The chemical problem at this site was a mixed surface: helices exposing aliphatic and tyrosine side chains, bordered by acidic, basic and amide groups. A binder had to cover the greasy parts without stranding polar groups that would otherwise be hydrated. The target was a tetratricopeptide repeat protein from Vibrio, possibly just one domain of it, and the binder was a nanobody (VHH).

Target sequence: MKRALSNKHQFWALHVVATSKQYIGDYDEATSVFIQSQAFATELYLSFSYQHLGKLYVEQGRLKEAESLFNTALNIRKKYDKPLLKASTLKALEGLNALREHGTRSADEP

Starting nanobody: QVQLVETGGGLVQPGGSLRLSCTASGFTGPIVFMTWYRQAPGKQRELVAVIRADDGRTNYTDSVRGRFTISRDNTKNMVYLQMNSLKPEDTAVYYCNVQGTSSWGQGTQVTVSS

Computed backbone of the complex, before any changes:
């Protein structure tokens, strides 16, 4: 009998792989693996994936996309009444806004 | 509320082709990714293909690479999956997804059988 990992285990295993790729700067592979993990996510777990994707886009200077991904995570975390997770995402958005306000160039440049 | 409608599924013989379409509506911000997943009976949902909205780059699961092509129409918020050289193993319900979606659509059934 073949035994598959549970959806929970599949999600977190891939999420850890994706964060490892992010750490070494392999942004394309990290993105692909975060998206792959979403097939196994509950809605709340999706908020972790979108939060990390947002961070990944900040590291790449893609601030409009990062904001969209953080807002996606925030909306989920508000829905599930998770104050600590919500606060983490709000802090990430505050940091993003600070980068836009103190930068020498617009974050929205083409 | 984001709404997803998948179409284009059907019954096809092995070696045949189908083109799936996904219409997405209700977005309030930039879309970063558009994806196709599938779920065969008794199996977990799996990623099939992804397209990045920012640069158009694509990625595929190994079992479909070279046979399936994901594409999008930026002007219409549509994503497509061209499926060639279909095999019985491709039989599944196919779902599209975009970031910001909290629920899956109905999907579209693809059945590959002689």
């Amino acid at each position: 009998m073949k035994r598959a990992l549970s959806n929970k285990h599949q999600f977190w295993a891939l999420h850890v792989v994706a964060t490892s790729k992010q750490y070494i700067g392999d942004y394309d592979e990290a993105t692909s693996v975060f998206i792959q993990s979403q097939a196994f996510a509950t809605e709340l777990y999706l908020s972790f994936s979108y939060q990390h994707l947002g961070k990944l886009y900040v590291e790449q200077g893609r601030l409009k996309e990062a904001e969209s991904l953080f807002n996606t995570a925030l909306n989920i975390r508000k829905k599930y009444d998770k104050p600590l997770l919500k606060a983490s995402t709000l802090k990430a958005l505050e940091g993003l806004n600070a980068l836009r306000e103190h930068g020498t160039r617009s974050a929205d440049e083409p | 509320q984001v709404q997803l409608v998948e179409t284009g599924g059907g019954l096809v013989q092995p070696g045949g082709s189908l083109r799936l379409s996904c219409t997405a509506s209700g977005f309030t911000g930039p879309i970063v990714f558009m994806t196709w997943y599938r779920q065969a009976p008794g199996k977990q949902r799996e990623l099939v293909a992804v397209i990045r909205a920012d640069d158009g780059r694509t990625n595929y699961t190994d079992s479909v690479r070279g046979r399936f092509t994901i594409s999008r129409d930026n002007t219409k918020n549509m994503v497509y999956l061209q499926m060639n050289s279909l095999k019985p193993e491709d039989t599944a319900v196919y779902y599209c997804n975009v970031q910001g979606t909290s629920s899956w659509g109905q999907g579209t059934q693809v059945t590959v059988s002689s």

All structures and outcomes here came from predictions of the interface, with no experiment behind them. Numbering is sequential along each chain, not Kabat or IMGT. Each round made swaps in the best nanobody so far, the incumbent, and was compared with it.

## Round 1: position 52

The opening swap was p.Arg52Leu in CDR2, where the arginine formed a salt bridge with target Asp28 but sat near the like charge of target Arg62. Predicted affinity decreased sharply, and the starting design stayed. No reliable pose emerged. Leucine gave up the salt bridge and may have been too small to offer much packing in exchange.

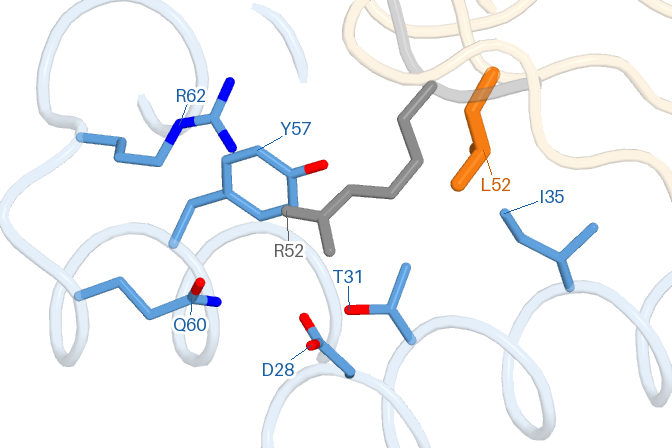
The p.Arg52Leu swap near target Asp28, Thr31, Ile35 and Arg62, with the old side chain gray, the new one orange and target residues blue. Dashes in these pictures mark polar contacts in a single prediction; the text counts only contacts that most of the models share.

## Round 2: position 99

In CDR3, p.Gln99Met replaced a glutamine that lay against target Tyr50 and Leu69 and hydrogen-bonded to target Ser68. The calculation disfavored it, so it was dropped. Methionine touched only Ser68, and despite some new contacts elsewhere, binder Gln44 lost its hydrogen bonds to target Leu5 and Gln10. A long side chain that fitted poorly may have shifted the whole nanobody.

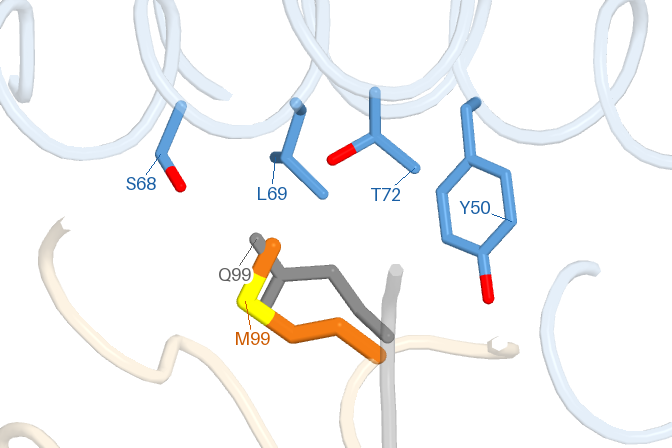
The p.Gln99Met swap beside target Tyr50, Ser68, Leu69 and Thr72.

## Round 3: positions 54 and 100

Next came p.Asp54Gly + p.Gly100Arg. Binder Asp54 paired with target Arg62, close to target Glu65, while CDR3's Gly100 only grazed target Tyr50 and Thr72. The pair was predicted to be severely damaging and was discarded. With no dependable pose, the lost salt bridge and the bulk of arginine in a glycine's place were both plausible causes.

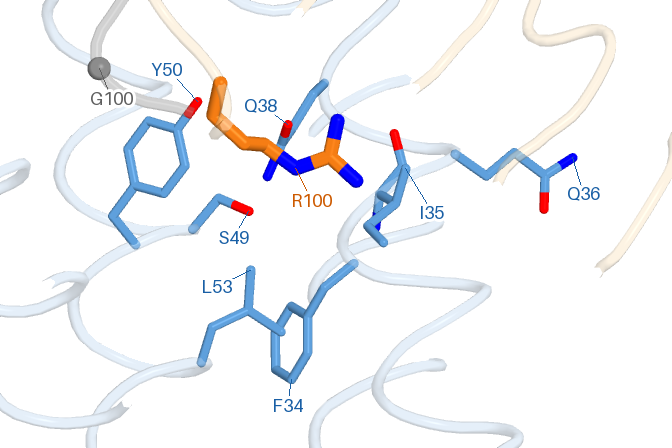
The p.Gly100Arg swap, overlaid on the earlier design's pose, near target Ile35, Gln38, Tyr50 and Leu53.

## Round 4: positions 32 and 33

Two CDR1 residues changed in p.Val32Asn + p.Phe33Met. Val32 rested on target Tyr57, Glu65 and Leu69, and Phe33 on target Thr31, Ile35, Leu53 and Tyr57. The modelled interface deteriorated drastically, leaving the incumbent in place. The variant could not be placed with confidence. A polar amide and a flexible chain probably covered this largely hydrophobic patch less well than valine and a rigid ring.

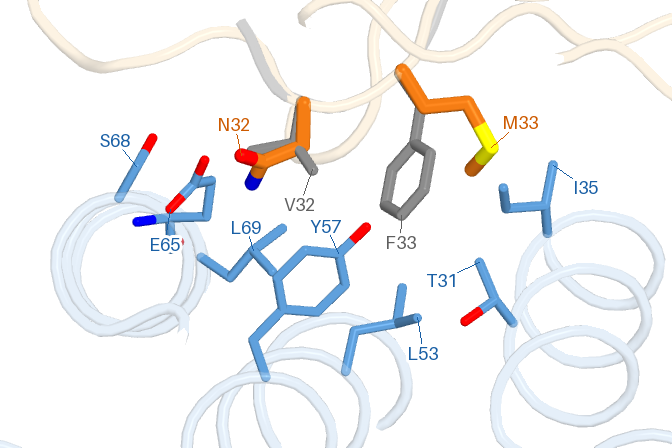
The p.Val32Asn + p.Phe33Met swaps, overlaid on the earlier design's pose, with target Ile35, Leu53, Tyr57 and Leu69.

## Round 5: positions 32 and 102

In p.Val32Met + p.Ser102Lys, the valine against target Tyr57, Glu65 and Leu69 changed along with a CDR3 serine hydrogen-bonded to target Glu43. This was computed to be highly unfavorable and was not kept. Lysine might seem a natural partner for glutamate, but no credible pose appeared. Either longer side chain could have outgrown its space.

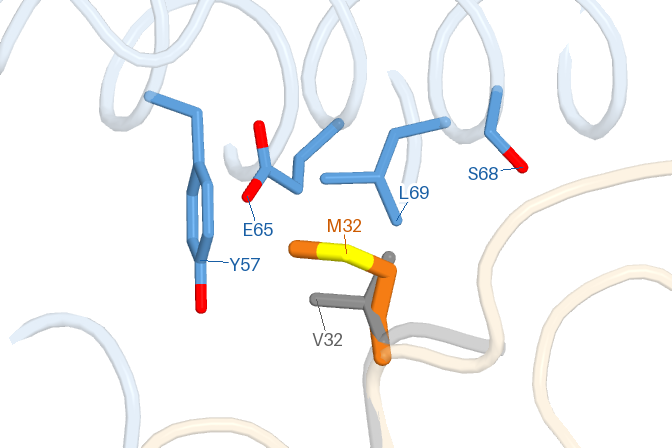
The p.Val32Met swap among target Tyr57, Glu65, Ser68 and Leu69.

## Round 6: positions 30 and 99

The swaps were p.Pro30Leu + p.Gln99Glu. CDR1's Pro30 contacted target Ser68, including through a backbone hydrogen bond, and Gln99 reached target Tyr50, Ser68 and Leu69. Predicted affinity decreased, and the incumbent held. Leu30 kept the backbone bond and leaned on target Lys64 and Glu65, while Glu99 retained only Tyr50. An unpaired charge or the loss of proline's rigidity may have been the cost.

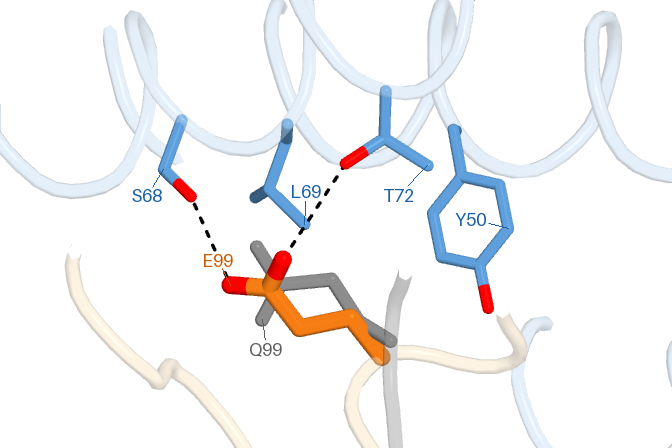
The p.Gln99Glu swap with target Tyr50, Ser68, Leu69 and Thr72.

## Round 7: positions 52 and 99

With p.Arg52Lys + p.Gln99Phe, the arginine paired with target Asp28 changed together with the glutamine lying on target Tyr50 and Leu69. The calculation strongly disfavored the combination, which was set aside. Its pose was too uncertain to read. Lysine preserved the charge but not arginine's flat, hydrogen-bonding head, and phenylalanine may have crowded position 99.

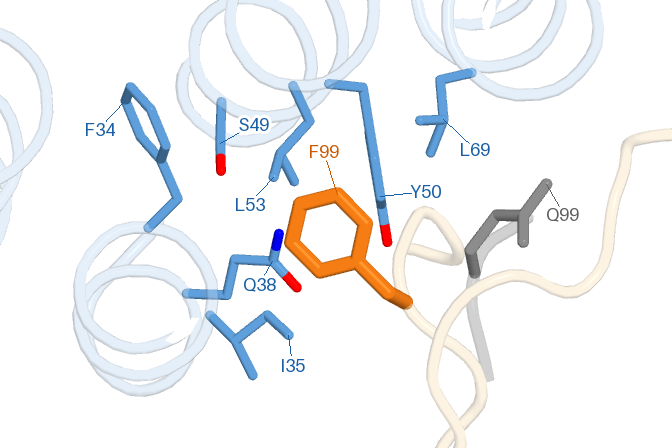
The p.Gln99Phe swap, overlaid on the earlier design's pose, near target Ile35, Tyr50, Leu53 and Leu69.

## Round 8: positions 57 and 100

This round combined p.Arg57Pro + p.Gly100Arg. CDR2's Arg57 made a salt bridge to target Asp28, whereas Gly100 hardly touched target Tyr50 and Thr72. A steep decrease in predicted affinity ruled the pair out. As in round 3, a variant carrying Arg100 had no convincing pose, which cast suspicion on that swap, although proline could also have distorted CDR2.

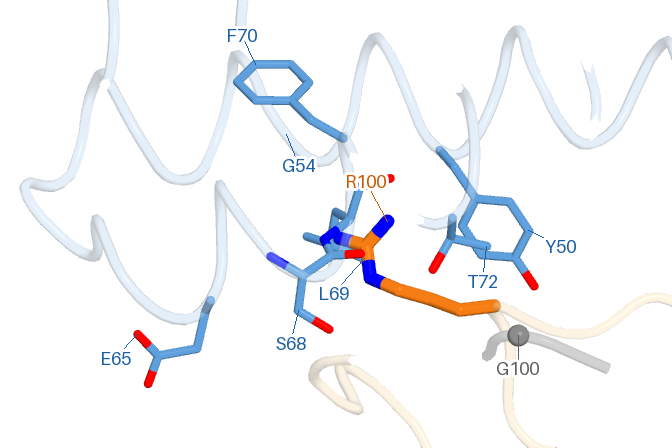
The p.Gly100Arg swap, overlaid on the earlier design's pose, beside target Tyr50, Ser68, Leu69 and Thr72.

## Round 9: positions 33 and 102

The pair p.Phe33Glu + p.Ser102Ala replaced the ring lying on target Thr31, Ile35, Leu53 and Tyr57, and the hydroxyl next to target Glu43. It was predicted to be very damaging and went no further. No trustworthy pose was found. Glutamate was the likelier culprit, since burying a carboxylate among hydrophobic groups strips away its water without supplying a partner.

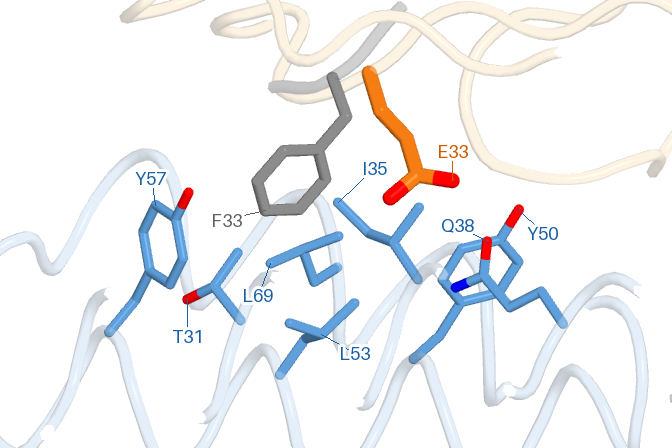
The p.Phe33Glu swap facing target Thr31, Ile35, Leu53 and Tyr57.

## Round 10: positions 33 and 100

In p.Phe33Asn + p.Gly100Ser, the ring on the target's Ile35 and Leu53 patch changed alongside the glycine skimming target Tyr50 and Thr72. The modelled interface deteriorated badly, so the starting design remained. Again the pose was unresolved. Every replacement of Phe33 had fared poorly, suggesting a need for its aromatic surface, though none was tested alone.

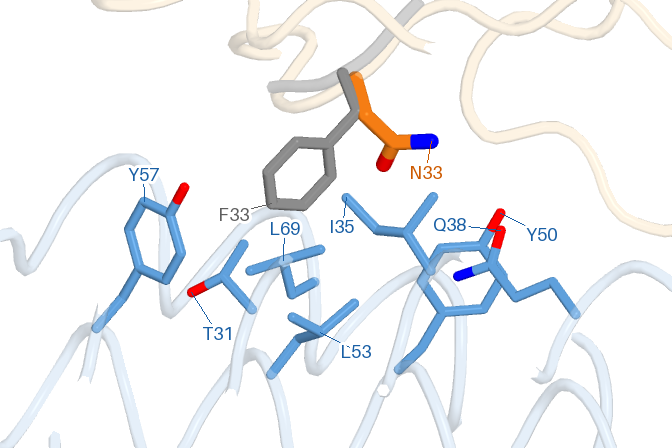
The p.Phe33Asn swap facing target Thr31, Ile35, Leu53 and Tyr57.

## Round 11: position 54

A single charge reversal, p.Asp54Arg, altered the residue that bridged to target Arg62 and lay near target Glu65. It was computed to be unfavorable and was rejected. Arg54 still touched Arg62, now positive against positive, and formed no salt bridge with Glu65. Binder Gln44 also lost its bond to the backbone of target Leu5. Pairing with Arg62 apparently mattered more than escaping Glu65.

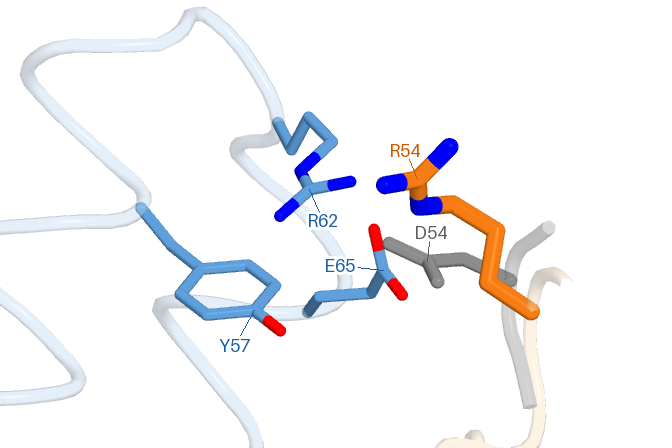
The p.Asp54Arg swap near target Tyr57, Arg62 and Glu65.

## Round 12: positions 99 and 102

Both swaps in p.Gln99Ser + p.Ser102Gly fell in CDR3. Gln99 lay on target Tyr50 and Leu69 and hydrogen-bonded to target Ser68, while Ser102 bonded to target Glu43. Predicted affinity increased greatly, and this became the incumbent.

The new residues made only faint contact themselves. However, the backbone of binder Val98 gained a hydrogen bond to target Tyr50, and framework residues Tyr37 and Arg45 settled against target Gln38 and Ala39, respectively. Trimming the loop probably let the nanobody sit closer, but neither swap could be credited separately.

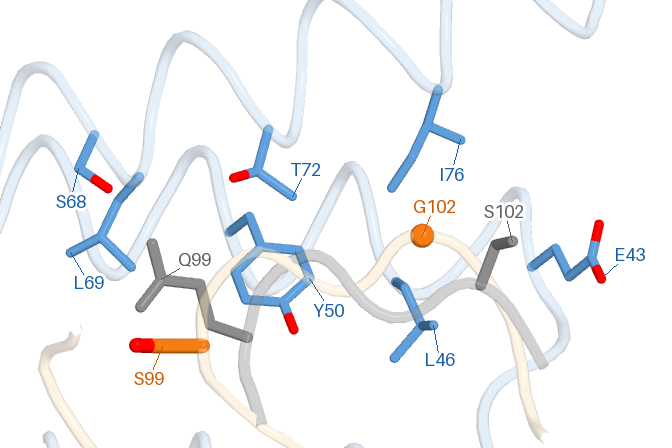
The p.Gln99Ser + p.Ser102Gly swaps with target Glu43, Leu46, Tyr50, Ser68 and Leu69.

## Round 13: positions 32 and 97

The new incumbent received p.Val32Ile + p.Asn97Tyr. Val32 sat on target Tyr57, Glu65 and Leu69, and CDR3's Asn97 brushed target Gln38 and Tyr50. The calculation heavily disfavored the pair, and it was dropped. Ile32 kept valine's partners and Tyr97 made little contact, but the backbones of binder Val98 and Thr101 lost their hydrogen bonds to Tyr50. Added bulk may have displaced CDR3.

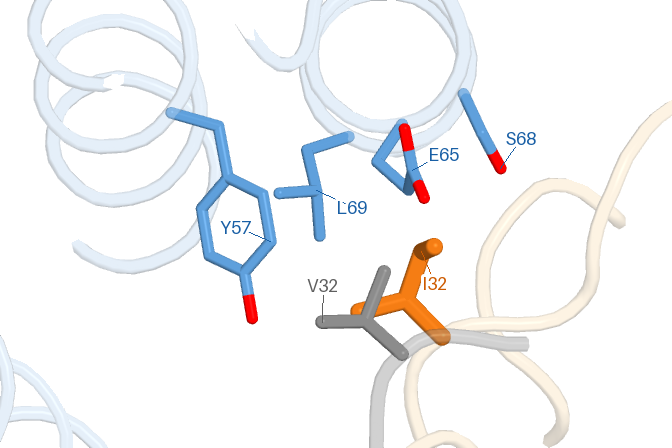
The p.Val32Ile swap among target Tyr57, Glu65, Ser68 and Leu69.

## Round 14: position 29

In CDR1, p.Gly29Leu replaced a glycine that scarcely reached target Ser68. The modelled interface improved, and the swap was carried forward. Leucine lay against target Asn71 and Thr72, probably covering helix surface that glycine had left open. That apparently outweighed losing the contacts of binder Ser103 with target Glu43, and of binder Trp104 with target Gln38 and Ala41.

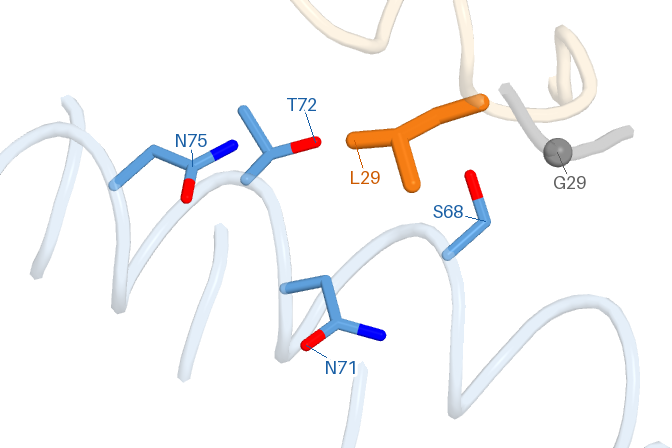
The p.Gly29Leu swap beside target Ser68, Asn71, Thr72 and Asn75.

## Round 15: positions 99 and 100

Adjacent CDR3 residues changed in p.Ser99Asn + p.Gly100Asn. Ser99 lightly touched target Tyr50 and Leu69, and Gly100 target Tyr50 and Thr72. The result was computed to be strongly unfavorable, and the incumbent stood.

Both asparagines hydrogen-bonded to Tyr50 through their backbones, and Asn100 also bonded to target Gln38 and the backbone of target Ile35. Yet binder Tyr37 lost its packing on Gln38, and binder Gln44 its bond to target Asn7. The local gains seemed to come at the expense of the overall fit.

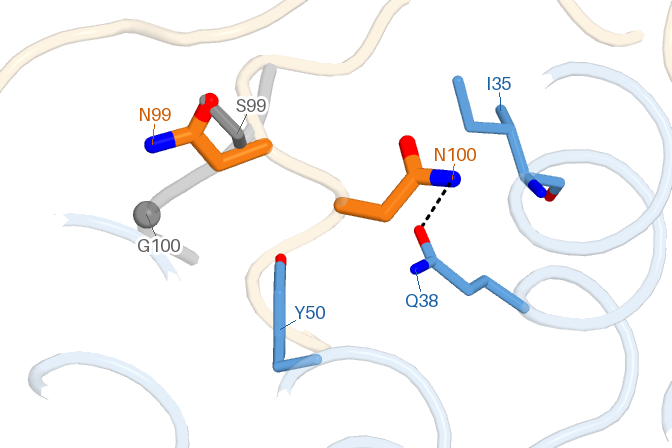
The p.Ser99Asn + p.Gly100Asn swaps, with the old binder overlaid on the new pose, near target Ile35, Gln38 and Tyr50.

## Round 16: positions 29 and 57

Here p.Leu29Gln + p.Arg57His changed the leucine on target Asn71 and Thr72 and the arginine paired with target Asp28. Predicted affinity decreased substantially, so neither was retained. Gln29 touched only Asn71, His57 made a hydrogen bond to Asp28 in place of the salt bridge, and binder Tyr37 and Gln44 lost contacts. Poorer coverage by glutamine may have contributed, but the effects were not separable.

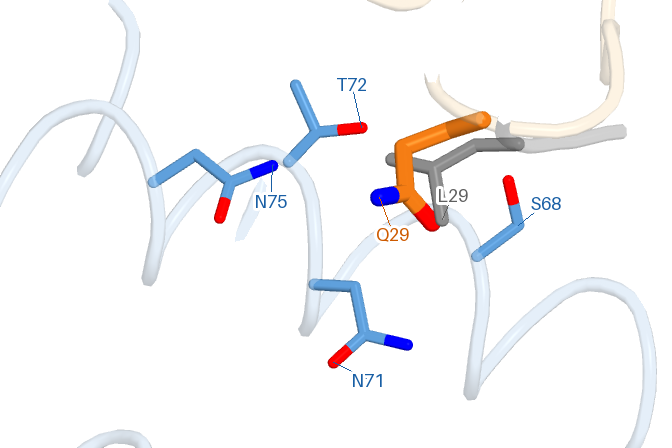
The p.Leu29Gln swap beside target Ser68, Asn71, Thr72 and Asn75.

## Round 17: positions 99 and 102

The swaps p.Ser99Asp + p.Gly102Trp replaced a serine glancing off target Tyr50 and Leu69 and a glycine just within reach of target Glu43, Leu46 and Ile76. They were predicted to be highly damaging and were abandoned. Asp99 engaged Tyr50, and Trp102 spread over target Ala41, Thr42 and Glu43. However, binder Thr101 lost its backbone bond to Tyr50, and binder Tyr37 came off target Gln38. Extra bulk or an unpaired charge probably disturbed the loop's seating.

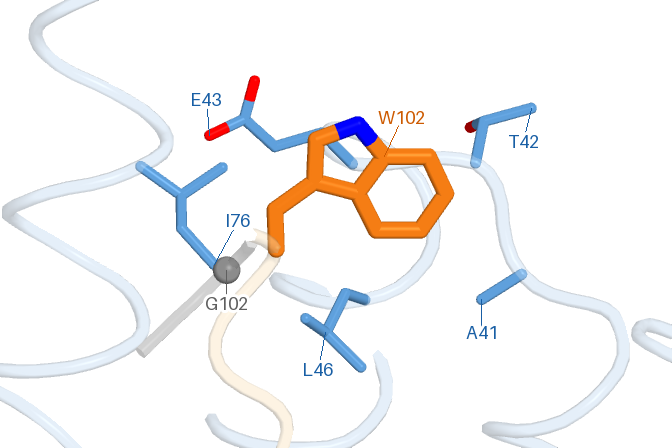
The p.Gly102Trp swap near target Ala41, Thr42, Glu43, Leu46 and Ile76.

## Round 18: positions 52 and 101

This round made p.Arg52Phe + p.Thr101Val. In the incumbent, Arg52 formed a salt bridge and hydrogen bond with target Asp28, bonded to target Ser32 and lay on target Thr31. The backbone of CDR3's Thr101 bonded to target Tyr50. The pair was predicted to be advantageous, and both swaps were kept.

Phe52 rested on target Thr31 and Ile35, Val101 only grazed target Thr72, and binder Tyr37 gained a hydrogen bond to target Gln38. Binder Arg57 also lost its salt bridge to Asp28, so those ion pairs were dispensable in this setting. A broad ring may have supplied packing that leucine could not in round 1, although Val101 and the intervening swaps clouded that comparison.

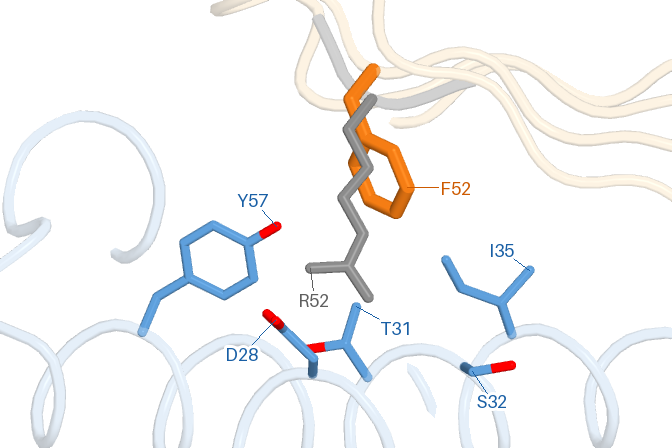
The p.Arg52Phe swap with target Asp28, Thr31, Ser32, Ile35 and Tyr57.

## What the predictions favored

The best design overall carried p.Gly29Leu + p.Arg52Phe + p.Gln99Ser + p.Thr101Val + p.Ser102Gly. Its interface was modelled with confidence, and its predicted affinity was far above that of the start.

Final nanobody: QVQLVETGGGLVQPGGSLRLSCTASGFTLPIVFMTWYRQAPGKQRELVAVIFADDGRTNYTDSVRGRFTISRDNTKNMVYLQMNSLKPEDTAVYYCNVSGVGSWGQGTQVTVSS

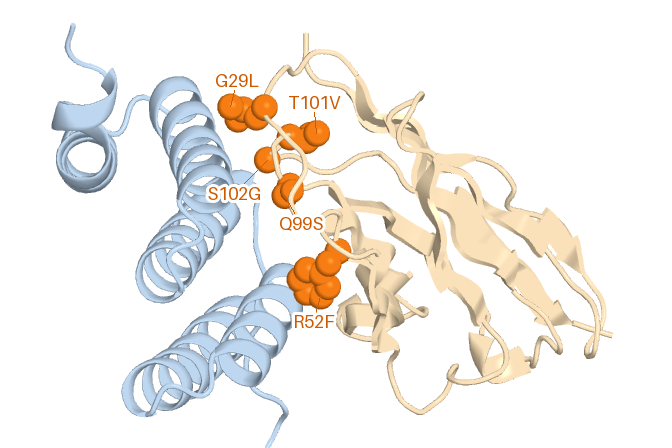
The whole final complex, with the target pale blue, the binder pale orange and side chains that differ from the start as orange spheres.

The predictions favored hydrophobic coverage from CDR1 and CDR2: compact Val32 on target Tyr57 and Leu69, aromatic Phe33 on target Ile35 and Leu53, and Leu29 on target Asn71 and Thr72. Phe52 on target Thr31 and Ile35 suited the final design, with Val101 present. An acid at binder position 54 was preferred over a base opposite target Arg62.

The framework also carried part of the modelled interface. Binder Tyr37, Arg45, Leu47 and Trp104 covered the target from Ile35 to Leu46, while Gln44's amide bonded to target Asn7 and Gln10. These residues were never swapped, so their ideal chemistry remained untested.

In CDR3, the calculations favored small residues: serine at binder position 99 and glycine at 100 and 102. They argued against polar or charged replacements on the hydrophobic patch, a positive charge at 54, and CDR3 bulk that gained local contacts while loosening the rest of the interface.